# Mutational analysis of a minibinder against a DUF4826 family protein

The target was a DUF4826 family protein from Alphaproteobacteria.

Target sequence: MEEPDQEVEENQWCLSERQRVIDYLLEEGLVHGRVGEWPGWHVHPYVAIWAIESVARPNWVGWWVISGDLPIDYVPCGVDRTPRGALRDIGTLWRTAAAEWSLGREVGDCTVGSDLRHRPALIPLLAARAEILLGWADDPSIWPDL

Starting minibinder sequence: PKHRKLSEEEREEIKEILLELIRVSKEEGLSNEEIMERISEVLLDIYYEPSAFGKPISLKDLKELKKEMKKEVEKQ

A model of the two together, with the target as the first chain:
Amino acid sequence: MEEPDQEVEENQWCLSERQRVIDYLLEEGLVHGRVGEWPGWHVHPYVAIWAIESVARPNWVGWWVISGDLPIDYVPCGVDRTPRGALRDIGTLWRTAAAEWSLGREVGDCTVGSDLRHRPALIPLLAARAEILLGWADDPSIWPDL
Amino acid sequence: PKHRKLSEEEREEIKEILLELIRVSKEEGLSNEEIMERISEVLLDIYYEPSAFGKPISLKDLKELKKEMKKEVEKQ
Repeated sequence: MEEPDQEVEENQWCLSERQRVIDYLLEEGLVHGRVGEWPGWHVHPYVAIWAIESVARPNWVGWWVISGDLPIDYVPCGVDRTPRGALRDIGTLWRTAAAEWSLGREVGDCTVGSDLRHRPALIPLLAARAEILLGWADDPSIWPDL
Repeated sequence: PKHRKLSEEEREEIKEILLELIRVSKEEGLSNEEIMERISEVLLDIYYEPSAFGKPISLKDLKELKKEMKKEVEKQ
């Protein structure tokens, strides 16, 4: 059976990515509750979106973290409270950041790209990743149809 | 696994919520299509909110429950 081997690879990737998220949040100094046991949404092995529990409201998503073949970043949980909304918010943030940096401007709330030595290579990467995220957010065929 | 199965207890709790929704919606005079739209909205809320920090509930399990509820909606 080929499916059990794919499932093992995906589970191991998710566990590894979850640890990267935990380490990232520790470095960022975010005070938070639980990190989701499993991604709220993911495309193995490229992208995962993780729910991060608020300390003020138990069982409430305070933030979403993105991980995978892209820089780790996070946003406050949006009003729709879904991973789809998180993709849109992160994609918008990165599209804006890449555009502003291309014009020689700084972006106040984007910690991705703070190391100016790496920013020139990061700009086209972040712009490309932003369009992928926004494309996923805008594609109704990949979201639950219940 | 990427998703978790509904426990029998969870399934019965959700089923009771949906059966009450059907009853109230029929009293309001909603069409079967309108009732199924309400059921879909509740199932999406259940998918996203209660399992945010554990594994998400299986979409297959939720779709099976929706199919069962469609039979209930179609009863006279």

All structures and binding changes described here are predictions of a computational model, not experimental observations.

## The binder's helices and N-terminus

The first mutant carried K66->Y in the binder's third helix. The starting design could not be placed reliably on the target, so K66 had no assignable partners. The mutation was computed to be unfavorable. The mutant's placement was also uncertain, so no contact explained the cost of exchanging a flexible cation for an aromatic ring.

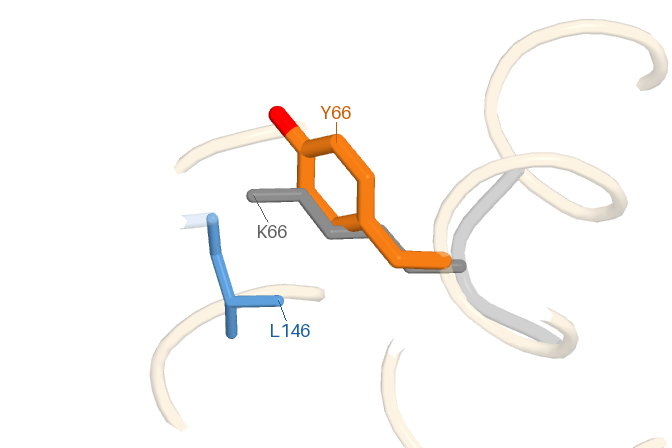
K66->Y near target L146, with the old side chain in gray, the new one in orange and target residues in blue. Here and below, any dashes link polar atoms that lie close in one sampled model; the text goes by what most predictions agree on, which may be fewer bonds.

P1->K replaced the binder's N-terminal proline, whose contacts were likewise unknown. Predicted affinity was essentially unchanged, and the starting design remained the current lead. K1 formed no persistent contact with the target, which probably left its charge little to contribute.

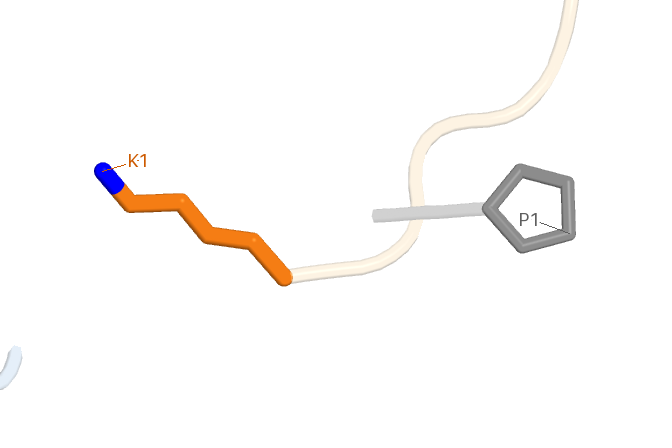
P1->K, with no target residue close enough to be shown.

In the second helix, L44->K put a charge in place of a leucine with no established partners. The predicted effect was neutral, and the mutation was not kept. With the binding mode still unresolved, this said little about whether a well-formed interface would tolerate lysine here.

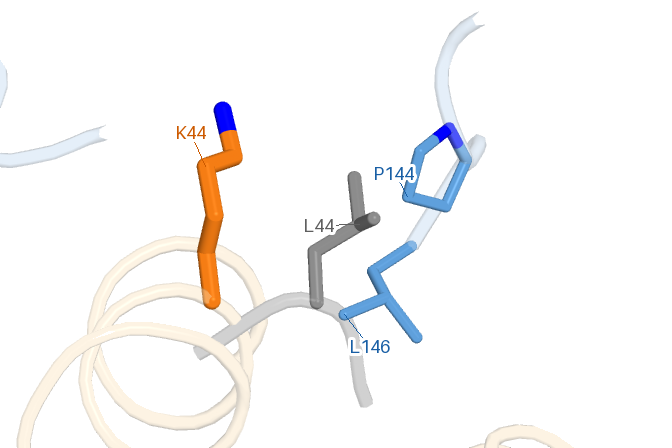
L44->K beside target P144 and L146.

K66->G removed the side chain of the third-helix lysine, whose surroundings were still undefined. Predicted affinity fell. The model again offered no dependable complex, but since tyrosine had also done worse, lysine's charge or its greater helix propensity may have mattered.

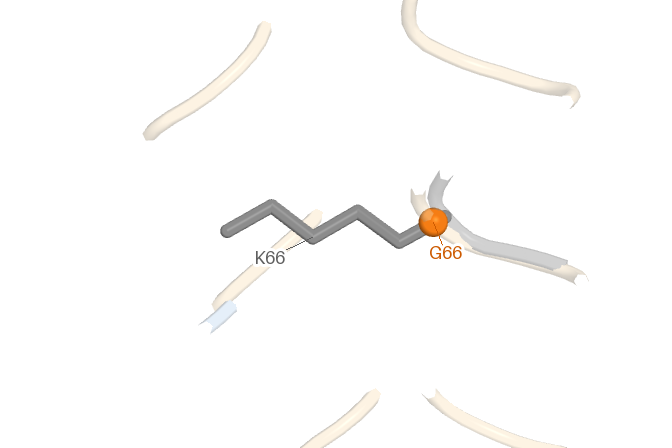
K66->G, with no target residue within drawing range.

L43->I exchanged a second-helix leucine, also without known target contacts, for its isomer. The modelled interface deteriorated, and the orientation stayed uncertain. Isoleucine branches closer to the backbone and may have suited the helix less well.

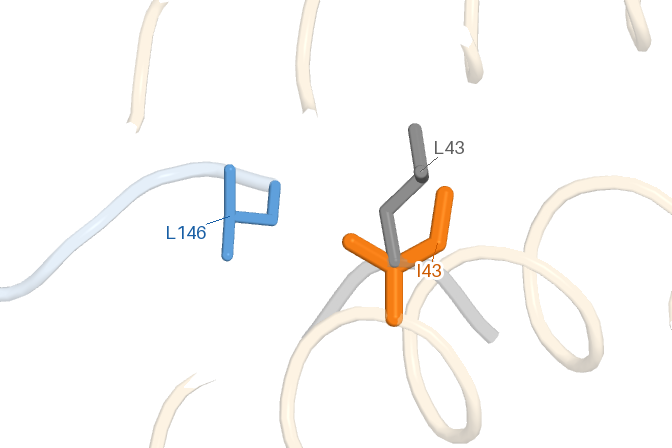
L43->I near target L146.

The next mutant, L62->F, enlarged a third-helix residue whose partners could not yet be identified. The predicted effect was negative. A rigid ring might have crowded a space suited to leucine, although no trustworthy arrangement emerged to test this idea.

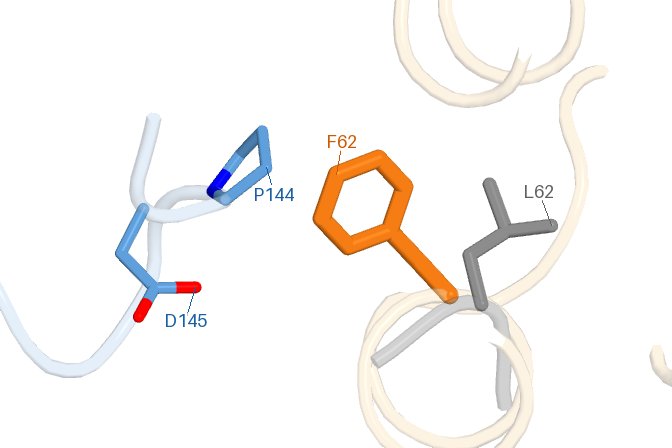
L62->F with target P144 and D145.

## The end of the second helix

Y48->A cut a tyrosine of undetermined contacts down to a methyl group. This was computed to be unfavorable. The mutant had no well-defined position on the target, so the loss of a broad packing surface was only a plausible cause.

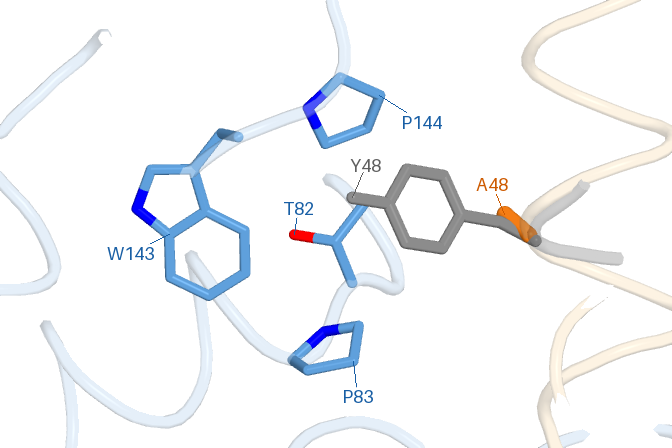
Y48->A opposite target T82, P83, W143 and P144.

Y48->I replaced the same tyrosine with a branched aliphatic residue. Predicted affinity again fell below that of the starting design, and the complex remained ill defined. Hydrophobicity alone apparently could not substitute for tyrosine's shape or its hydroxyl group.

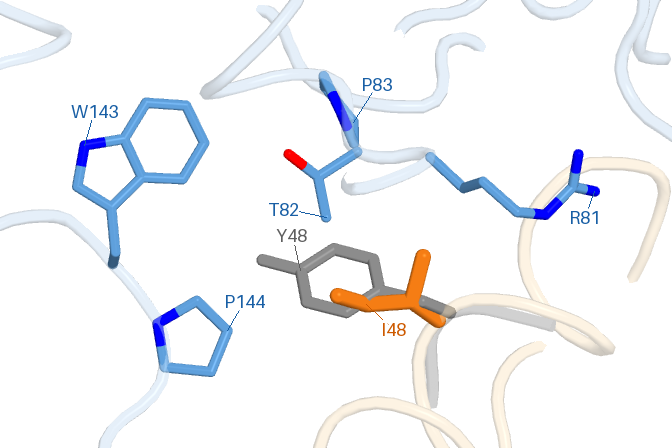
Y48->I among target R81, T82, P83, W143 and P144.

D45->E lengthened an acidic side chain in the second helix by one methylene group; the aspartate had no assignable contacts. The modelled interface improved, and this mutant became the current lead. E45 formed a salt bridge with target R81, suggesting that the extra reach let the carboxylate meet the arginine and helped define an orientation.

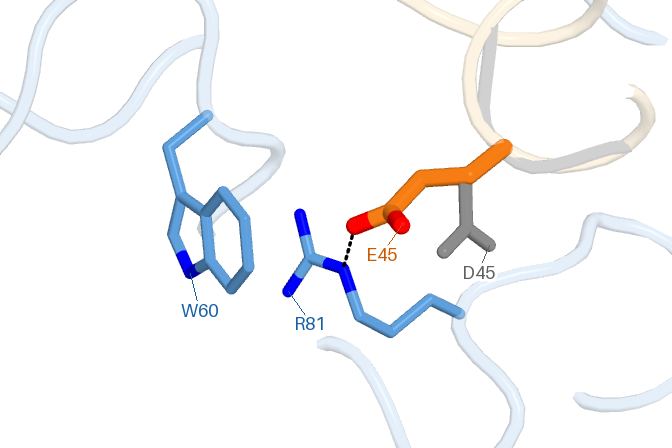
D45->E alongside target W60 and R81.

## The N-terminal loop and the second helix

In the current lead, binder P1 only grazed target E7. Introducing P1->M on this background had a negative predicted effect. M1 packed against target W38, but the binder shifted, losing the salt bridges from its K2 to target E2 and E10 and the contact between its Y48 and target G40. Whereas lysine had found no lasting partner, methionine may have drawn the terminus toward a hydrophobic patch at the expense of other interactions.

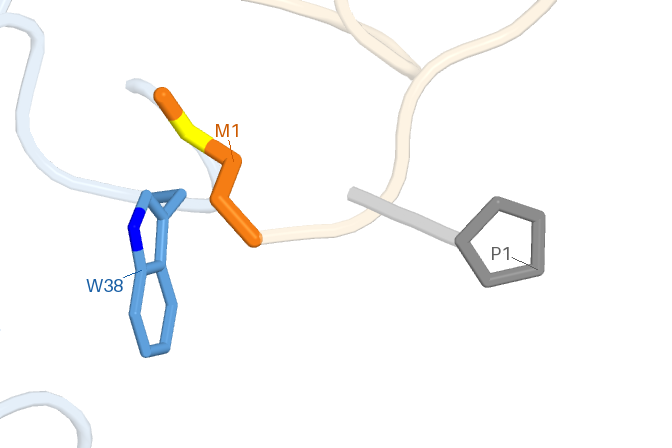
P1->M next to target W38.

Binder Y48 now lay against target G40, T82, P83 and P144. With Y48->E, the modelled interface deteriorated. Of those partners E48 kept only T82, and the binder moved: its E49 paired with target R81 and its F53 reached R34 and G36, while its K2 lost target E2 and its P50 lost A51 and V61. As with alanine and isoleucine, the likely problem was a poor replacement for tyrosine against a largely nonpolar surface.

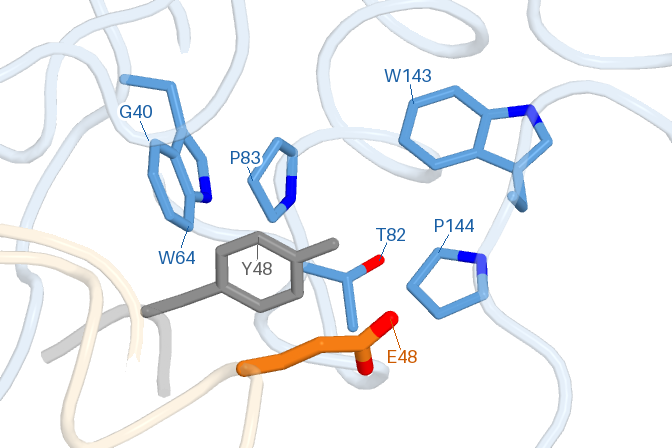
Y48->E with target G40, W64, T82, P83, W143 and P144.

K5->P altered an N-terminal loop residue that had no consistent contact with the target. Predicted affinity scarcely moved, and the mutation was set aside. P5 found no steady partner either. The salt bridge between binder K2 and target E2 disappeared, which suggested that this pairing contributed little.

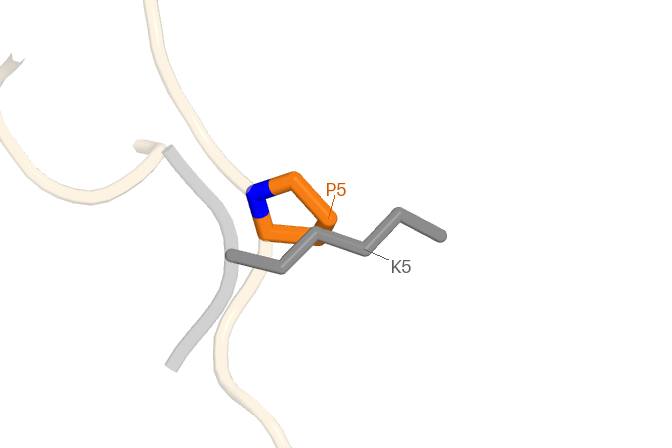
K5->P, with no target residue near enough to appear.

E49->S shortened a second-helix residue that had rested on target N59. The mutation was computed to be neutral and was not retained. S49 merely brushed target R81, while binder F53 gained packing on R34, A51 and I52. Those gains may have been offset by the loss of contacts from binder K2, Y48 and P50 to target E2, G40 and A51, respectively.

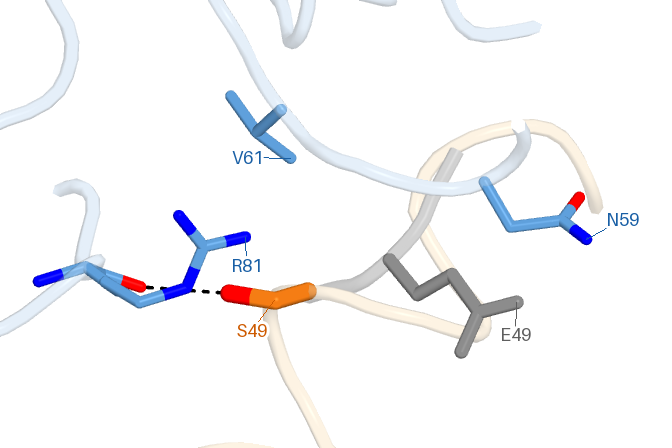
E49->S near target N59, V61 and R81.

## The target's C-terminus and the W38 loop

Binder S40, in the second helix, hydrogen-bonded to the backbone of L146, the target's last residue. S40->M caused a large fall in predicted affinity, and the binder could no longer be positioned with confidence. Methionine lacks the hydroxyl for that bond and is considerably bulkier, so it probably both removed an anchor and obstructed the target's chain end.

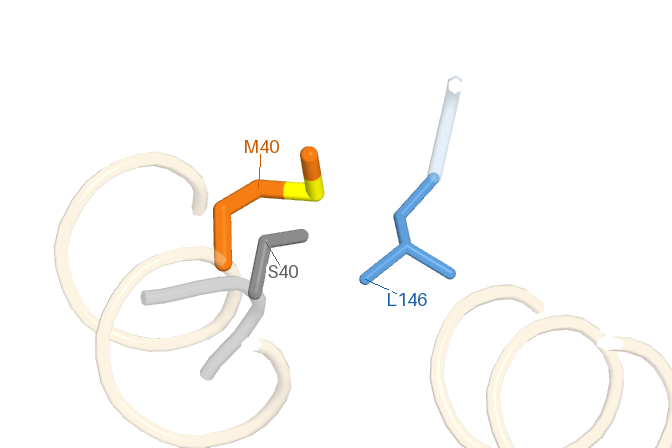
S40->M beside target L146.

P56->T changed a proline that packed on target W38 from the loop between the binder's second and third helices. The predicted effect was strongly negative, and no reliable binding mode remained. Proline both packs well against aromatic rings and restricts the backbone, so threonine may have weakened the contact and loosened the loop together.

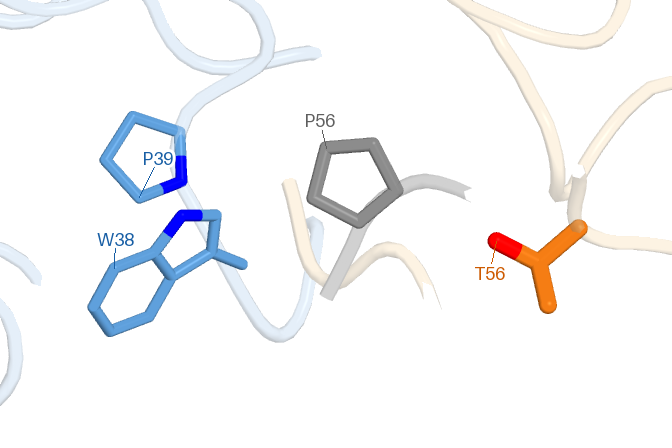
P56->T with target W38 and P39.

## The approach to the target's strands

Binder P50, near the end of the second helix, packed on target A51 and V61. With P50->K, predicted affinity rose sharply, and the mutant, which also carried E45, became the current lead. K50 itself made no lasting target contact. Instead the binder repositioned: its Y48 left target G40, while its F53 packed on R34 and A51 and formed a backbone-to-backbone hydrogen bond with E37.

The benefit therefore seemed indirect, with removal of proline perhaps freeing the helix end to seat the following loop. Because F53 had also gained side-chain contacts in the Y48->E and E49->S mutants without net benefit, the backbone bond may have been the more important addition.

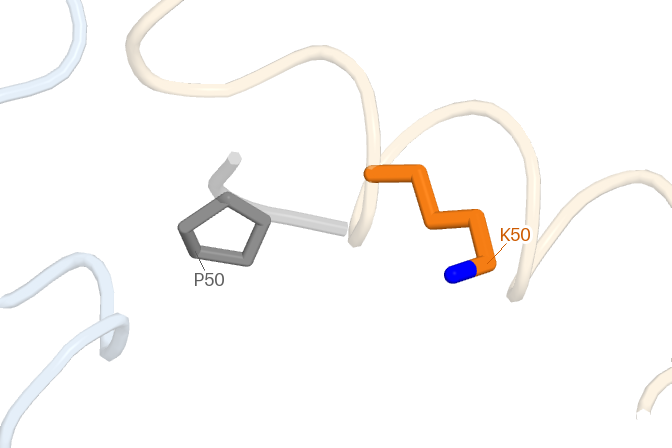
P50->K, with no target residue close enough to be drawn.

Y48->F removed only the hydroxyl from a binder residue that now packed on target T82 and P83. The mutation was computed to be unfavorable. F48 kept both partners and added W143 and P144, and binder L44 also reached P144, but binder P56 lost target W38. The ring may have settled in a way that disturbed the loop. Together with the alanine, isoleucine and glutamate mutants, this pointed to a preference for the whole tyrosine side chain.

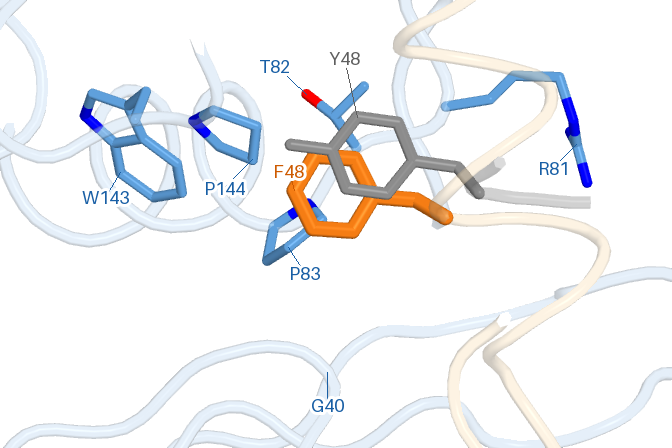
Y48->F surrounded by target G40, R81, T82, P83, W143 and P144.

A52->I enlarged a residue at the end of the second helix that lightly touched target G36, A51 and V61. The modelled interface deteriorated. I52 packed on target V61 and W64, while binder K55 took over from P56 against target W38. The added bulk probably displaced the loop, and once more new packing did not appear to compensate for losing the proline contact.

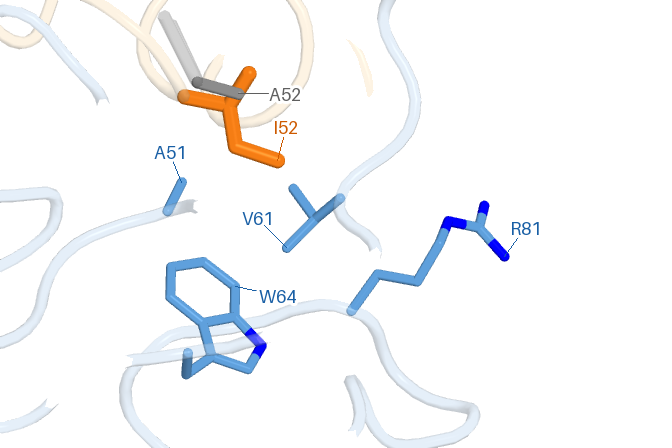
A52->I facing target A51, V61, W64 and R81.

## The final interface

The best design combined D45->E + P50->K. Its predicted affinity was far above that of the starting design, and its interface was modelled with confidence.

Final sequence: PKHRKLSEEEREEIKEILLELIRVSKEEGLSNEEIMERISEVLLEIYYEKSAFGKPISLKDLKELKKEMKKEVEKQ

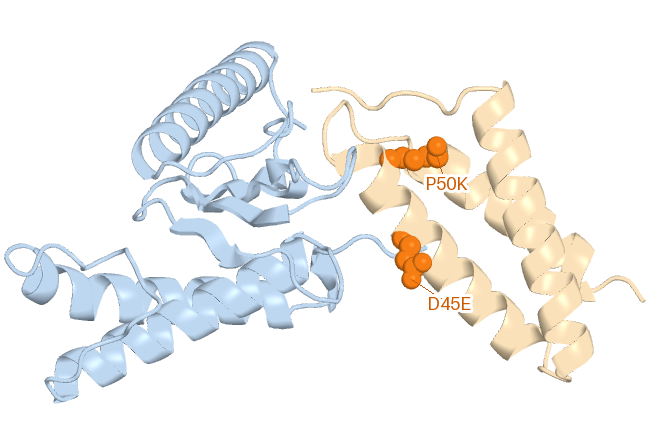
The final complex, with the target in pale blue, the binder in pale orange and side chains that differ from the start as orange spheres.

The predictions favored a binder that enclosed the target's C-terminus. Binder S40 and K66 hydrogen-bonded to the backbone of target L146, while L44, L59, L62, K63 and K66 packed on that residue, and Y47 and L59 covered target P144. This site appeared to want a small hydrogen-bonding residue at binder position 40, lysine at 66 and aliphatic surfaces around them. Nearby, target T82 and P83 were best served by tyrosine at binder position 48.

The other main anchor was binder F53, which packed on target R34, G36, A51, I52, E53, N59, W60 and V61 and bonded through its backbone to E37. An aromatic residue seemed well suited there, although no alternative was tested. The predictions also favored proline at binder position 56 against target W38, a small residue at 52 and lysine over proline at 50. Glutamate was preferred to aspartate at 45, though its salt bridge with target R81 was not among the final design's contacts.

The model argued against bulk at binder positions 40 and 52, replacing Y48 or P56, and adding hydrophobic contacts at the cost of the P56 contact with target W38. Substitutions at binder L43, L62 and K66 were also disfavored, on weaker structural evidence, and those in the N-terminal loop brought no predicted gain.